User: The target is a bacterial toxin of the YafQ family, from a type II toxin-antitoxin system, possibly shown as a single domain. The binder is a nanobody, numbered straight along its chain.
Target sequence: MKSIRRSTQFKKDYKRIKKSCKNIAELRQVINKLANDEELEPKYRDHALVGNYSGCRECHIEPDWLLIYKNSITELALIRTGSHSELF
Starting nanobody: QVQLQESGGGLVQAGGSLRLSCAASGRTSSIADMGWFRKAPGKEREFVAAIDLDDGKIYYADSVKGRFAFSRDNAKNTVYLQMNSLKPEDTAVYYCVAAFLDDADSRPESYYDYWGQGTQVTVSS

Predicted starting complex, target first:
Amino acid sequence: MKSIRRSTQFKKDYKRIKKSCKNIAELRQVINKLANDEELEPKYRDHALVGNYSGCRECHIEPDWLLIYKNSITELALIRTGSHSELF
Amino acid sequence: QVQLQESGGGLVQAGGSLRLSCAASGRTSSIADMGWFRKAPGKEREFVAAIDLDDGKIYYADSVKGRFAFSRDNAKNTVYLQMNSLKPEDTAVYYCVAAFLDDADSRPESYYDYWGQGTQVTVSS
């Protein structure tokens, strides 16, 4: 499992998610797969982003719960997480 | 990779005290949560205490509240568990644990990504 880096904004986003009734276990499962370079199932709709998040990818933990990340050879950077309206 | 090394276990009489230490090494910037689990003979592993490394909030199992005190030394990537008023039922192997995400309300053992080898604590009457 490669190193995982959490951005300052991801840490704030995550504190907000923890206060909701969200399935944290599913987020952890997706992050584990990404950190091990495993392919995500189609339901997560993983894809590249453009614009302000150029160089990032996003996937959907739930339909309106996104994880924005950068996955390099040496590390997985967790950039943002939350609803589409919160992140865009 | 993160490695965890426990120390400070041993044999102590009931009512006594021990201080456990856990030093983290490797890619420690990945760690968001550190804590302790214990495994007593014939029982499942149980949560003891943990700290959210981002905000410093400390959590205790009800069975140890008021008797155990968790602390950390950021300069050394080390956490401590001061165990006071020890009882025979505290006898267990104590594992240092760490995770790349903390949990809001519960800390099941499956949440922790890194485990130490464990240190034996034995409390005699």
């Amino acid at each position: 499992m490669k190193s995982i880096r959490r951005s300052t904004q991801f840490k704030k986003d995550y504190k907000r998610i923890k206060k909701s009734c969200k399935n944290i276990a599913e987020l952890r499962q997706v992050i584990n797969k990404l950190a091990n370079d495993e392919e995500l199932e189609p339901k997560y709709r993983d894809h590249a982003l453009v614009g302000n998040y150029s160089g990032c990818r996003e996937c959907h933990i739930e339909p309106d719960w996104l994880l924005i990340y950068k996955n390099s050879i040496t590390e997985l950077a967790l950039i943002r997480t939350g609803s589409h309206s919160e992140l865009f | 990779q993160v490695q965890l090394q426990e120390s400070g276990g041993g044999l102590v009489q009931a009512g006594g005290s021990l201080r456990l230490s856990c030093a983290a090494s490797g890619r420690t910037s990945s760690i968001a949560d550190m804590g302790w689990f214990r495994k007593a003979p014939g029982k499942e592993r149980e949560f003891v205490a943990a700290i959210d490394l981002d905000d410093g909030k400390i959590y205790y199992a009800d069975s140890v509240k008021g008797r155990f005190a968790f602390s950390r030394d950021n300069a050394k990537n080390t956490v401590y568990l001061q165990m006071n008023s020890l009882k025979p039922e505290d006898t267990a192997v104590y594992y240092c644990v760490a995770a790349f995400l903390d949990d809001a309300d519960s800390r099941p053992e499956s949440y922790y990504d890194y485990w130490g080898q464990g240190t034996q604590v034995t409390v005699s009457s």
Where does the nanobody sit?

Advisor: On a patch built from target strand residues S3, I4 and R6, helix residues F10, K11, Y14, K18, L27, R28, I31 and N32, and M1 at the chain's start. It mixes greasy surface with much positive charge. All of this comes from modelled structures, as do the estimated effects on binding, and no experiment has tested any of it.

In the nanobody, CDR3 does most of the work. F100 lies against M1, I4, R28, I31 and N32, and L101 fills a space among F10, Y14, L27 and R28. Acids answer the charge: D54 in CDR2 pairs with R6 and K11, D102 with K18, D113 with R28. In CDR1, S30 hydrogen-bonds to S3 and to the backbone of I4.

User: Take F100I/L101P first. Is that variant predicted to strengthen or weaken binding?

Advisor: Predicted to weaken it, by a wide margin, so the parent sequence stays. F100 and L101 supply the main greasy contacts, and the model finds no dependable placement for I100 or P101. Isoleucine lacks the aromatic ring and proline restricts the backbone, which may be why, though the two swaps can't be separated.

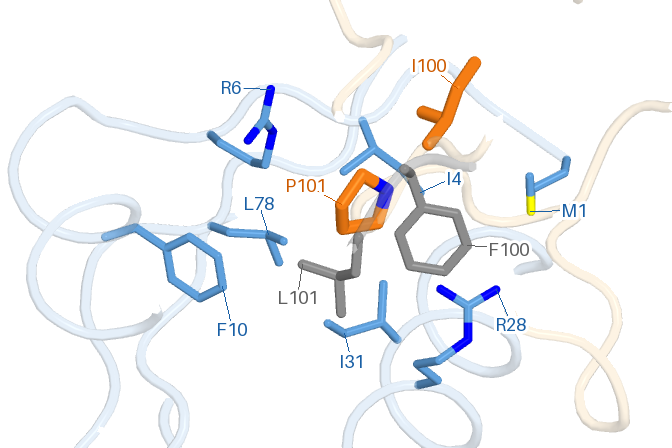
F100I and L101P, modelled onto the parent's pose, with the old side chains gray, the new ones orange and target residues including M1, I4, F10, R28 and I31 blue. Each close-up shows one of several predicted models, with close polar atoms joined by dashes; some don't hold up in repeat predictions, and the text doesn't count them.

User: After A32I/Y114R, how well does this binder bind?

Advisor: Probably far less well than before; the parent is kept. A32 in CDR1 only grazes the target's R6, while Y114 in CDR3 rests on M1. Neither replacement gets a reliable position. Isoleucine is bulkier than alanine, and arginine brings positive charge to an already positive surface; either could be the trouble.

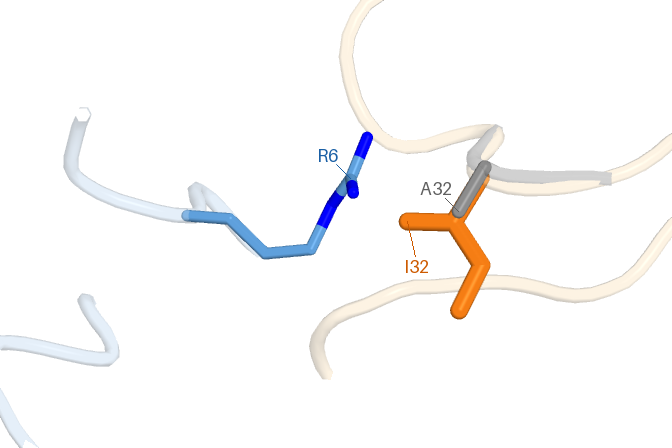
A32I beside the target's R6, modelled onto the parent's pose.

User: Would L101P/Y111G/D113S be a stronger or a weaker candidate?

Advisor: Much weaker, it seems, and the parent stands. L101 loses its place among F10, Y14, L27 and R28. Y111 touches R28 and hydrogen-bonds to it through its backbone, and D113 forms a salt bridge with the same arginine. The variant can't be placed with confidence; serine's lack of charge would remove that salt bridge, one plausible contributor among three.

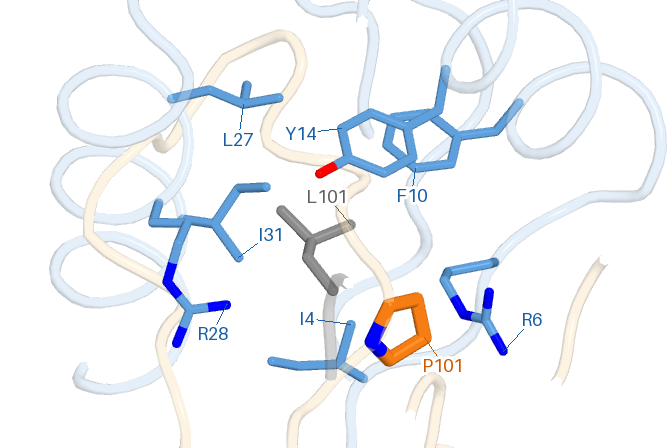
L101P, modelled onto the parent's pose, near the target's F10, Y14, L27 and R28.

User: Tell me plainly whether F100Y/D113G helps or harms binding.

Advisor: Harms, and severely, by prediction. The parent is unchanged. Tyrosine keeps the aromatic ring of F100, but glycine has no side chain to pair with R28 as D113 does. That loss is a reasonable suspect, not a proven one, since the model gives no trustworthy pose.

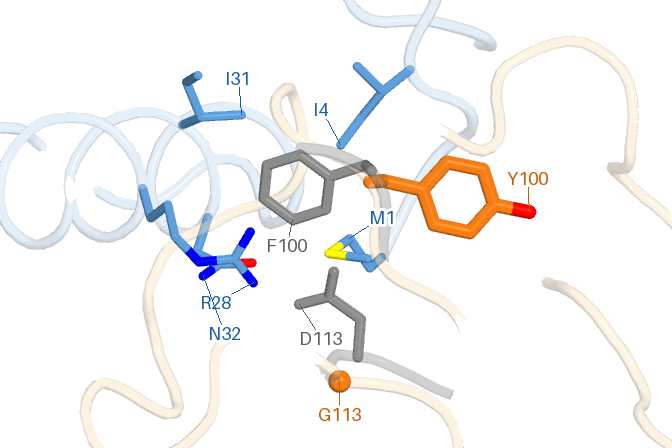
F100Y and D113G, modelled onto the parent's pose, with the target's M1, I4, R28, I31 and N32.

User: Does L101K/D102F/D103Y bind more tightly than the parent sequence?

Advisor: No; predicted binding is much weaker, and the parent remains. L101 sits in a greasy spot beside R28, D102 pairs with K18 and hydrogen-bonds to Y14 through its backbone, and D103 lies at the edge near Y14 and K18. The swaps remove two acids and add a lysine close to target positive charge, so repulsion is a likely factor. No settled pose shows which swap matters most.

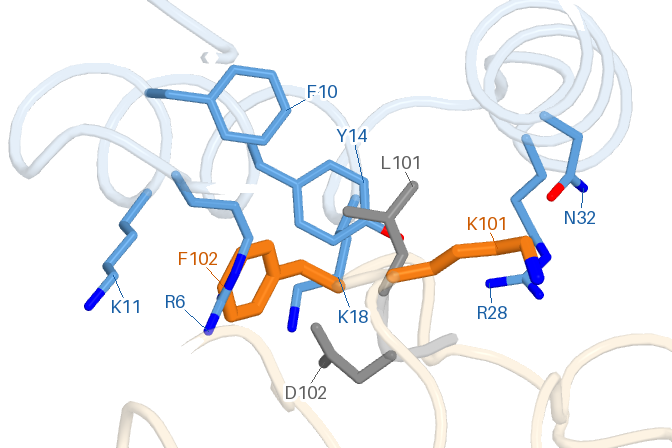
L101K and D102F, modelled onto the parent's pose, near the target's F10, Y14, K18 and R28.

User: Is S30I/L101A predicted to strengthen or weaken binding?

Advisor: Neither; predicted binding stays about the same, and the parent is retained. I30 gives up the serine's hydrogen bonds to S3 and the I4 backbone, but gains contact with I4 and N32 and a backbone hydrogen bond to R6. A101, being smaller, keeps only Y14. The nanobody also adopts a different pose, so gains and losses may offset each other without showing what either swap does alone.

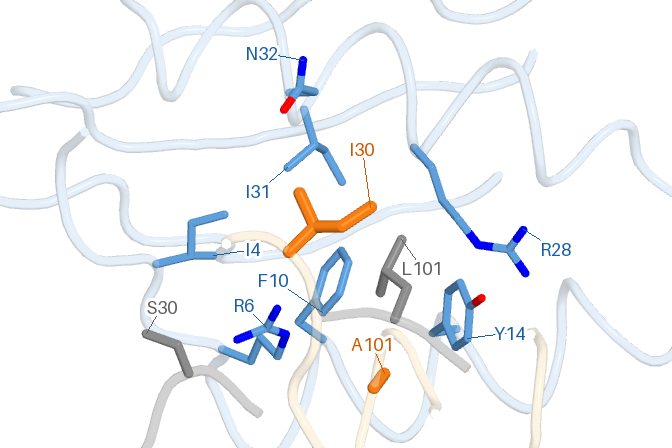
S30I and L101A with target residues including I4, R6, F10, Y14 and N32.

User: After F100L/Y111K, how well does it bind?

Advisor: Probably less well than before, so the parent holds. Leucine is greasy but lacks the ring of F100, and K111 would put a positive charge where Y111 lies against R28. Like charges repel, which may contribute, but the variant's placement is too uncertain to read contacts from.

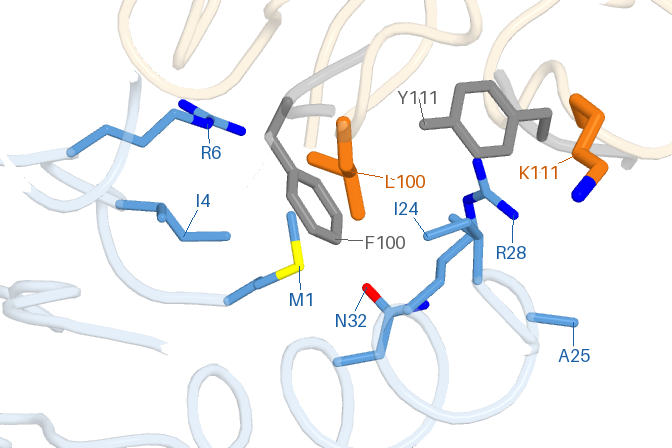
F100L and Y111K with target residues including M1, I4, R28 and N32.

User: Would D54V/Y114R be a stronger or a weaker candidate?

Advisor: Weaker, it seems; the parent stays. D54 pairs with both R6 and K11, and uncharged valine can't. Y114R again sets an arginine near M1. Losing the acid is the simpler explanation, but the two swaps arrive together and the pose is unreliable.

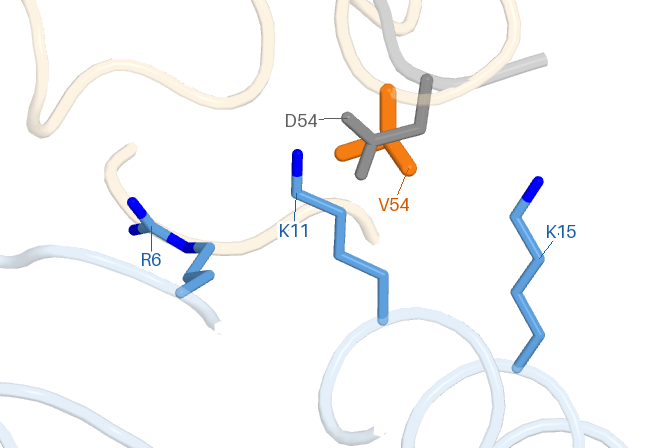
D54V near the target's R6, K11 and K15.

User: Tell me plainly, does A32Q/F100Q help or harm?

Advisor: Harms, by a large predicted margin. The parent is kept. Q100 is polar and has no ring, a poor match for the greasy surface F100 covers at M1, I4 and I31. Q32 is also larger than the alanine near R6. The model settles on no clear arrangement for either.

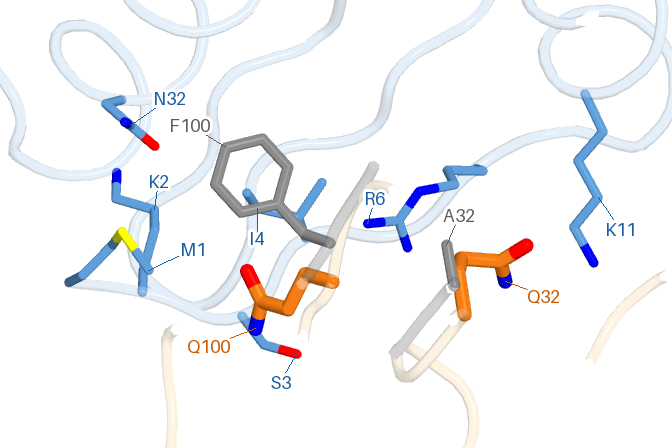
A32Q and F100Q with target residues including M1, I4, R6 and N32.

User: And D52L/F100W/D113G: tighter than the parent sequence?

Advisor: No; binding is predicted to be far weaker, and the parent stands. W100 keeps an aromatic ring, but a bigger one. Meanwhile D113's salt bridge with R28 has no replacement, and D52, which lies near K18, becomes an uncharged leucine. Losing two acids against a basic surface is a likely cost, though no confident contacts confirm it.

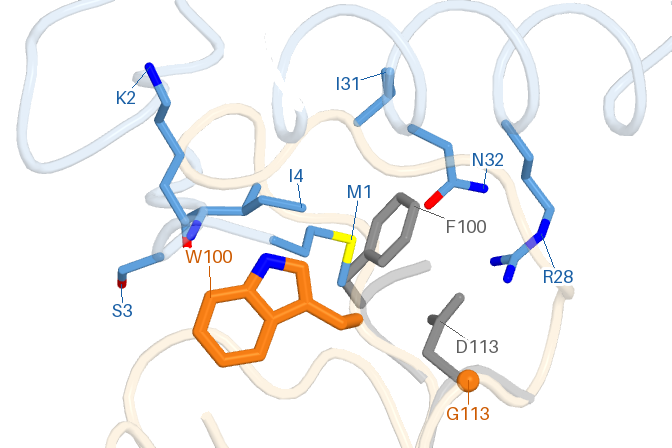
F100W and D113G, modelled onto the parent's pose, with target residues including M1, I4, R28 and N32.

User: Is F100A/L101P/D113Y predicted to strengthen or weaken binding?

Advisor: Predicted to weaken it greatly; the parent remains. Alanine is too small to cover what F100 covers, P101 replaces the leucine among F10, Y14 and L27, and Y113 lacks the charge that pairs with R28. Any of these could hurt, and the unsettled pose doesn't rank them.

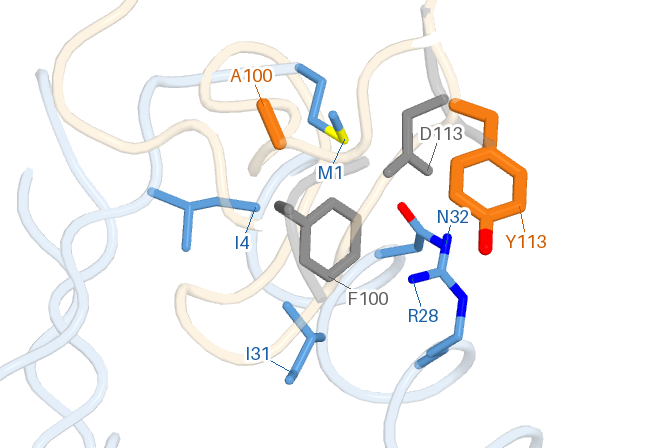
F100A and D113Y, modelled onto the parent's pose, near the target's M1, I4, R28, I31 and N32.

User: After D55K/F100M, how well does it bind?

Advisor: Probably less well than before, so the parent is unchanged. D55 sits loosely near K15, and lysine there would set positive against positive. M100 is greasy and flexible but has no ring. Both are plausible costs, and the model offers no firm pose to choose between them.

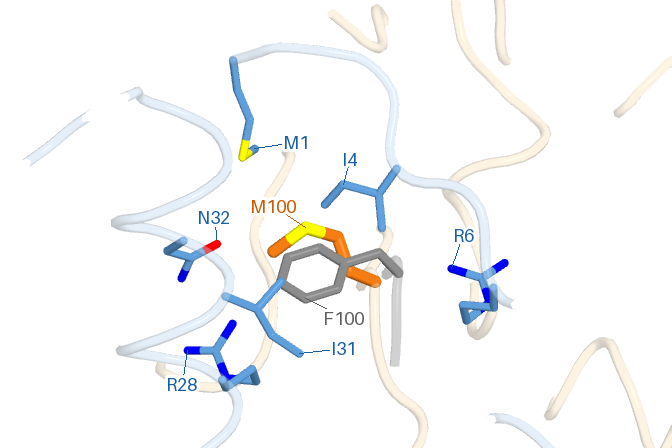
F100M with target residues including M1, I4, R28, I31 and N32.

User: Would A32L/L101A be a stronger or a weaker candidate?

Advisor: Much weaker, it seems, and the parent stays. A101 gives up greasy bulk among F10, Y14, L27 and R28. Yet L101A came out level alongside S30I, so it needn't be ruinous by itself. The larger L32 near R6 is therefore a suspect, but the partners differ and this pose is unreliable.

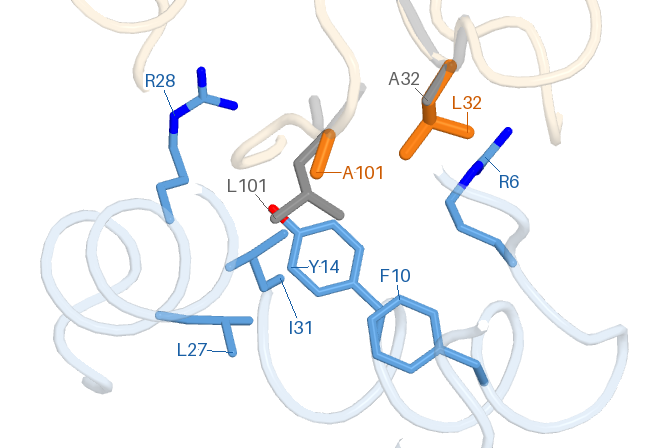
A32L and L101A, modelled onto the parent's pose, near the target's R6, F10, Y14 and L27.

User: Tell me plainly whether S29D/D102T helps or harms.

Advisor: Helps, by prediction, and both swaps carry forward into a new parent sequence. T102 keeps the backbone hydrogen bond to Y14 and trades the salt bridge with K18 for a hydrogen bond, so a small polar residue can serve there. D29 makes no steady contact. S30 loses its bond to S3, and D54 loses K11, so the contacts don't really explain the gain.

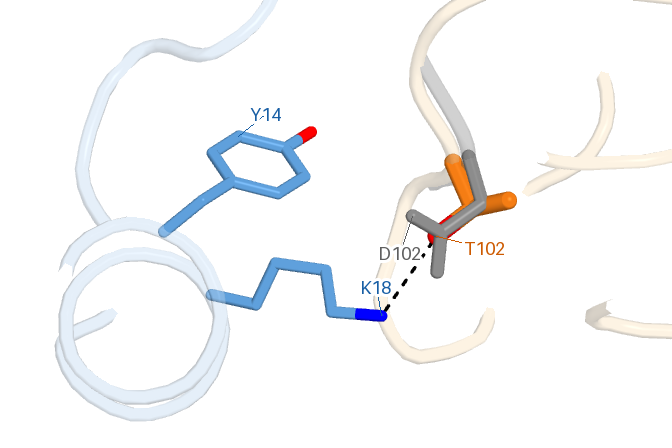
D102T with the target's Y14 and K18.

User: On that parent, does D54M/L101Y bind more tightly?

Advisor: No; predicted binding is much weaker, and the S29D/D102T parent is kept. D54 now pairs with R6 alone, and methionine has no charge to do so. Y101 is bulkier and more polar than the leucine that fits among F10, Y14, L27 and R28. Either change could account for the drop; neither is placed with confidence.

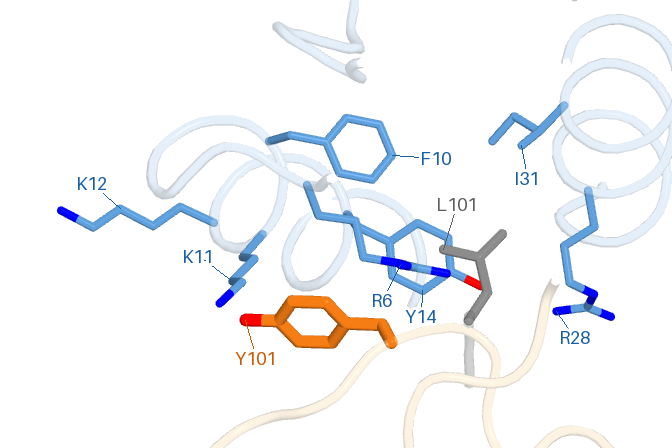
L101Y with target residues including R6, F10, Y14 and R28.

User: Is F100Y/A104V/Y111N predicted to strengthen or weaken binding?

Advisor: Predicted to strengthen it; all three swaps join the parent. Y100 stays against I4 and I31 while its side chain adds hydrogen bonds to N32 and the R28 backbone. V104 makes fuller contact with K18 than alanine did, and N111 keeps both of Y111's contacts with R28. D113's salt bridge drops out of the model, so the gain comes despite that. The new polar bonds are a fair inference for the cause, but the three swaps aren't separated.

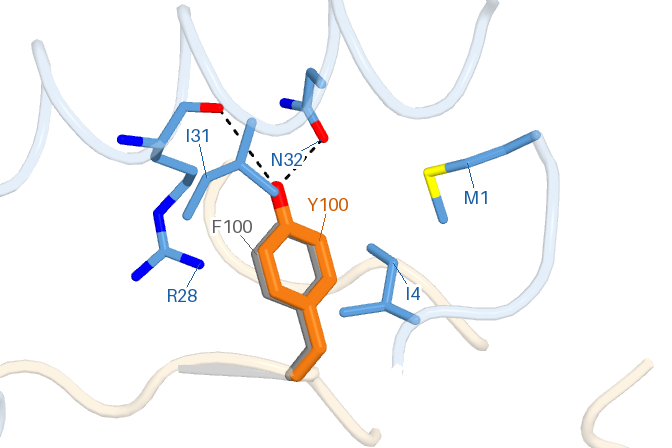
F100Y with the target's M1, I4, R28, I31 and N32.

User: After D29S/Y114W, how well does it bind?

Advisor: Probably better than before, and both swaps are adopted, which returns position 29 to its original serine. W114 rests more firmly on M1 than Y114 did, as a larger aromatic might. S30 regains its hydrogen bonds to S3 and the I4 backbone. Against that, R27 loses a salt bridge with E75, and I31 of the nanobody loses a backbone hydrogen bond to R6. The credit stays shared.

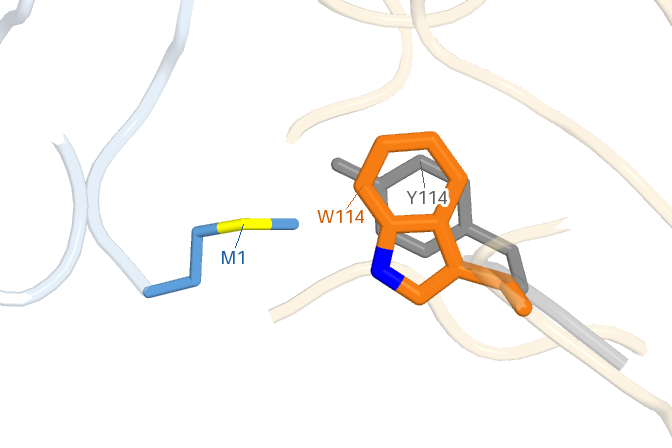
Y114W beside the target's M1.

User: Would R27I/D105E be a stronger or a weaker candidate?

Advisor: Stronger, it seems, and both swaps carry forward. I27 still lies against S3, now without a positive charge, which may suit this basic surface. E105, like D105, has no steady contact. S30 loses its bond to S3 and W114 its contact with M1, so the contacts alone don't account for the improvement.

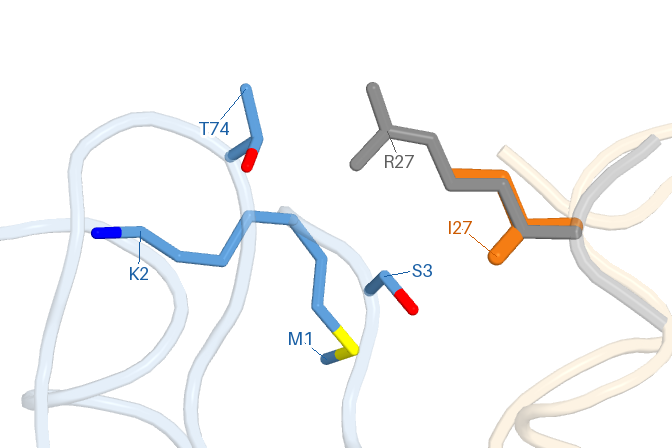
R27I with the target's M1, K2, S3 and T74.

User: Tell me plainly, does D52N/Y100F help or harm?

Advisor: Harms, and heavily, by prediction, so the parent stays as it was. D52 has a salt bridge with K18 that N52 doesn't replace. F100 can't make the tyrosine's side-chain hydrogen bonds to N32 and the R28 backbone. It touches R6, F10, Y14, R28, I31 and L78 instead, but the pose shifts and D54 loses R6. Lost polar and charged partners probably outweigh the added greasy contact.

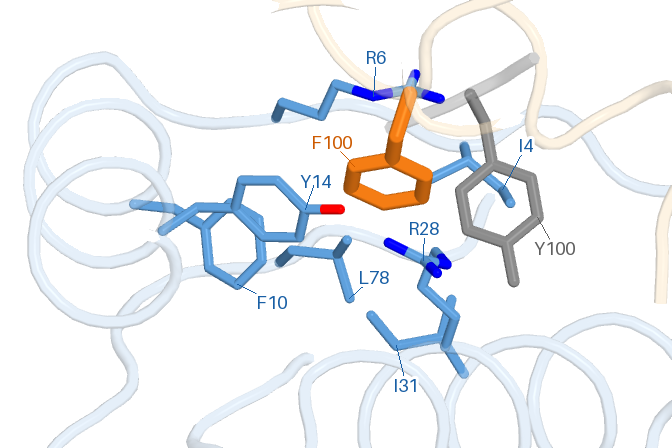
Y100F with target residues including I4, R6, F10, Y14, R28 and L78.

User: Which design comes out best overall?

Advisor: The parent that last swap was tried on. It is predicted to bind far better than the starting nanobody, from which it differs by R27I, F100Y, D102T, A104V, D105E, Y111N and Y114W.
Best design: QVQLQESGGGLVQAGGSLRLSCAASGITSSIADMGWFRKAPGKEREFVAAIDLDDGKIYYADSVKGRFAFSRDNAKNTVYLQMNSLKPEDTAVYYCVAAYLTDVESRPESNYDWWGQGTQVTVSS

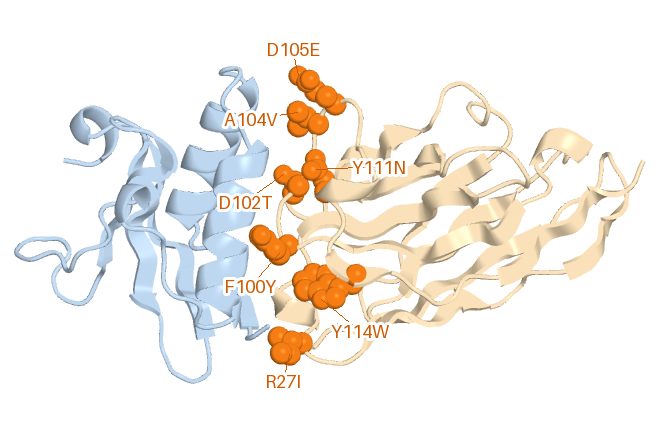
The whole modelled complex, with the target pale blue, the nanobody pale orange and the side chains that differ from the start as orange spheres.

User: So what does this target want from a binder?

Advisor: The predictions favor an aromatic residue at 100 that can also hydrogen-bond: tyrosine reaches I4, I31, N32 and the R28 backbone. Isoleucine, leucine, methionine, alanine, glutamine and tryptophan all appear in weaker variants, though always with other swaps.

They favor leucine at 101, against F10 and Y14. Proline, lysine and tyrosine go with losses; alanine once breaks even, in a different pose. At 102, threonine suffices for Y14 and K18, so an acid isn't essential there.

Elsewhere, acids suit the positive charge: D52 for K18, D54 for R6 and K11, D113 for R28. Every variant that removes one is predicted to be weaker, always in combination. N111 holds R28 well, and S30 offers a useful hydrogen bond to the I4 backbone.

At the edges, isoleucine at 27 and tryptophan at 114 accompany gains, with their own shares unproven. What to avoid is added positive charge near the target's lysines and arginines, and probably anything larger than alanine at 32, since isoleucine, glutamine and leucine there all come with large predicted losses.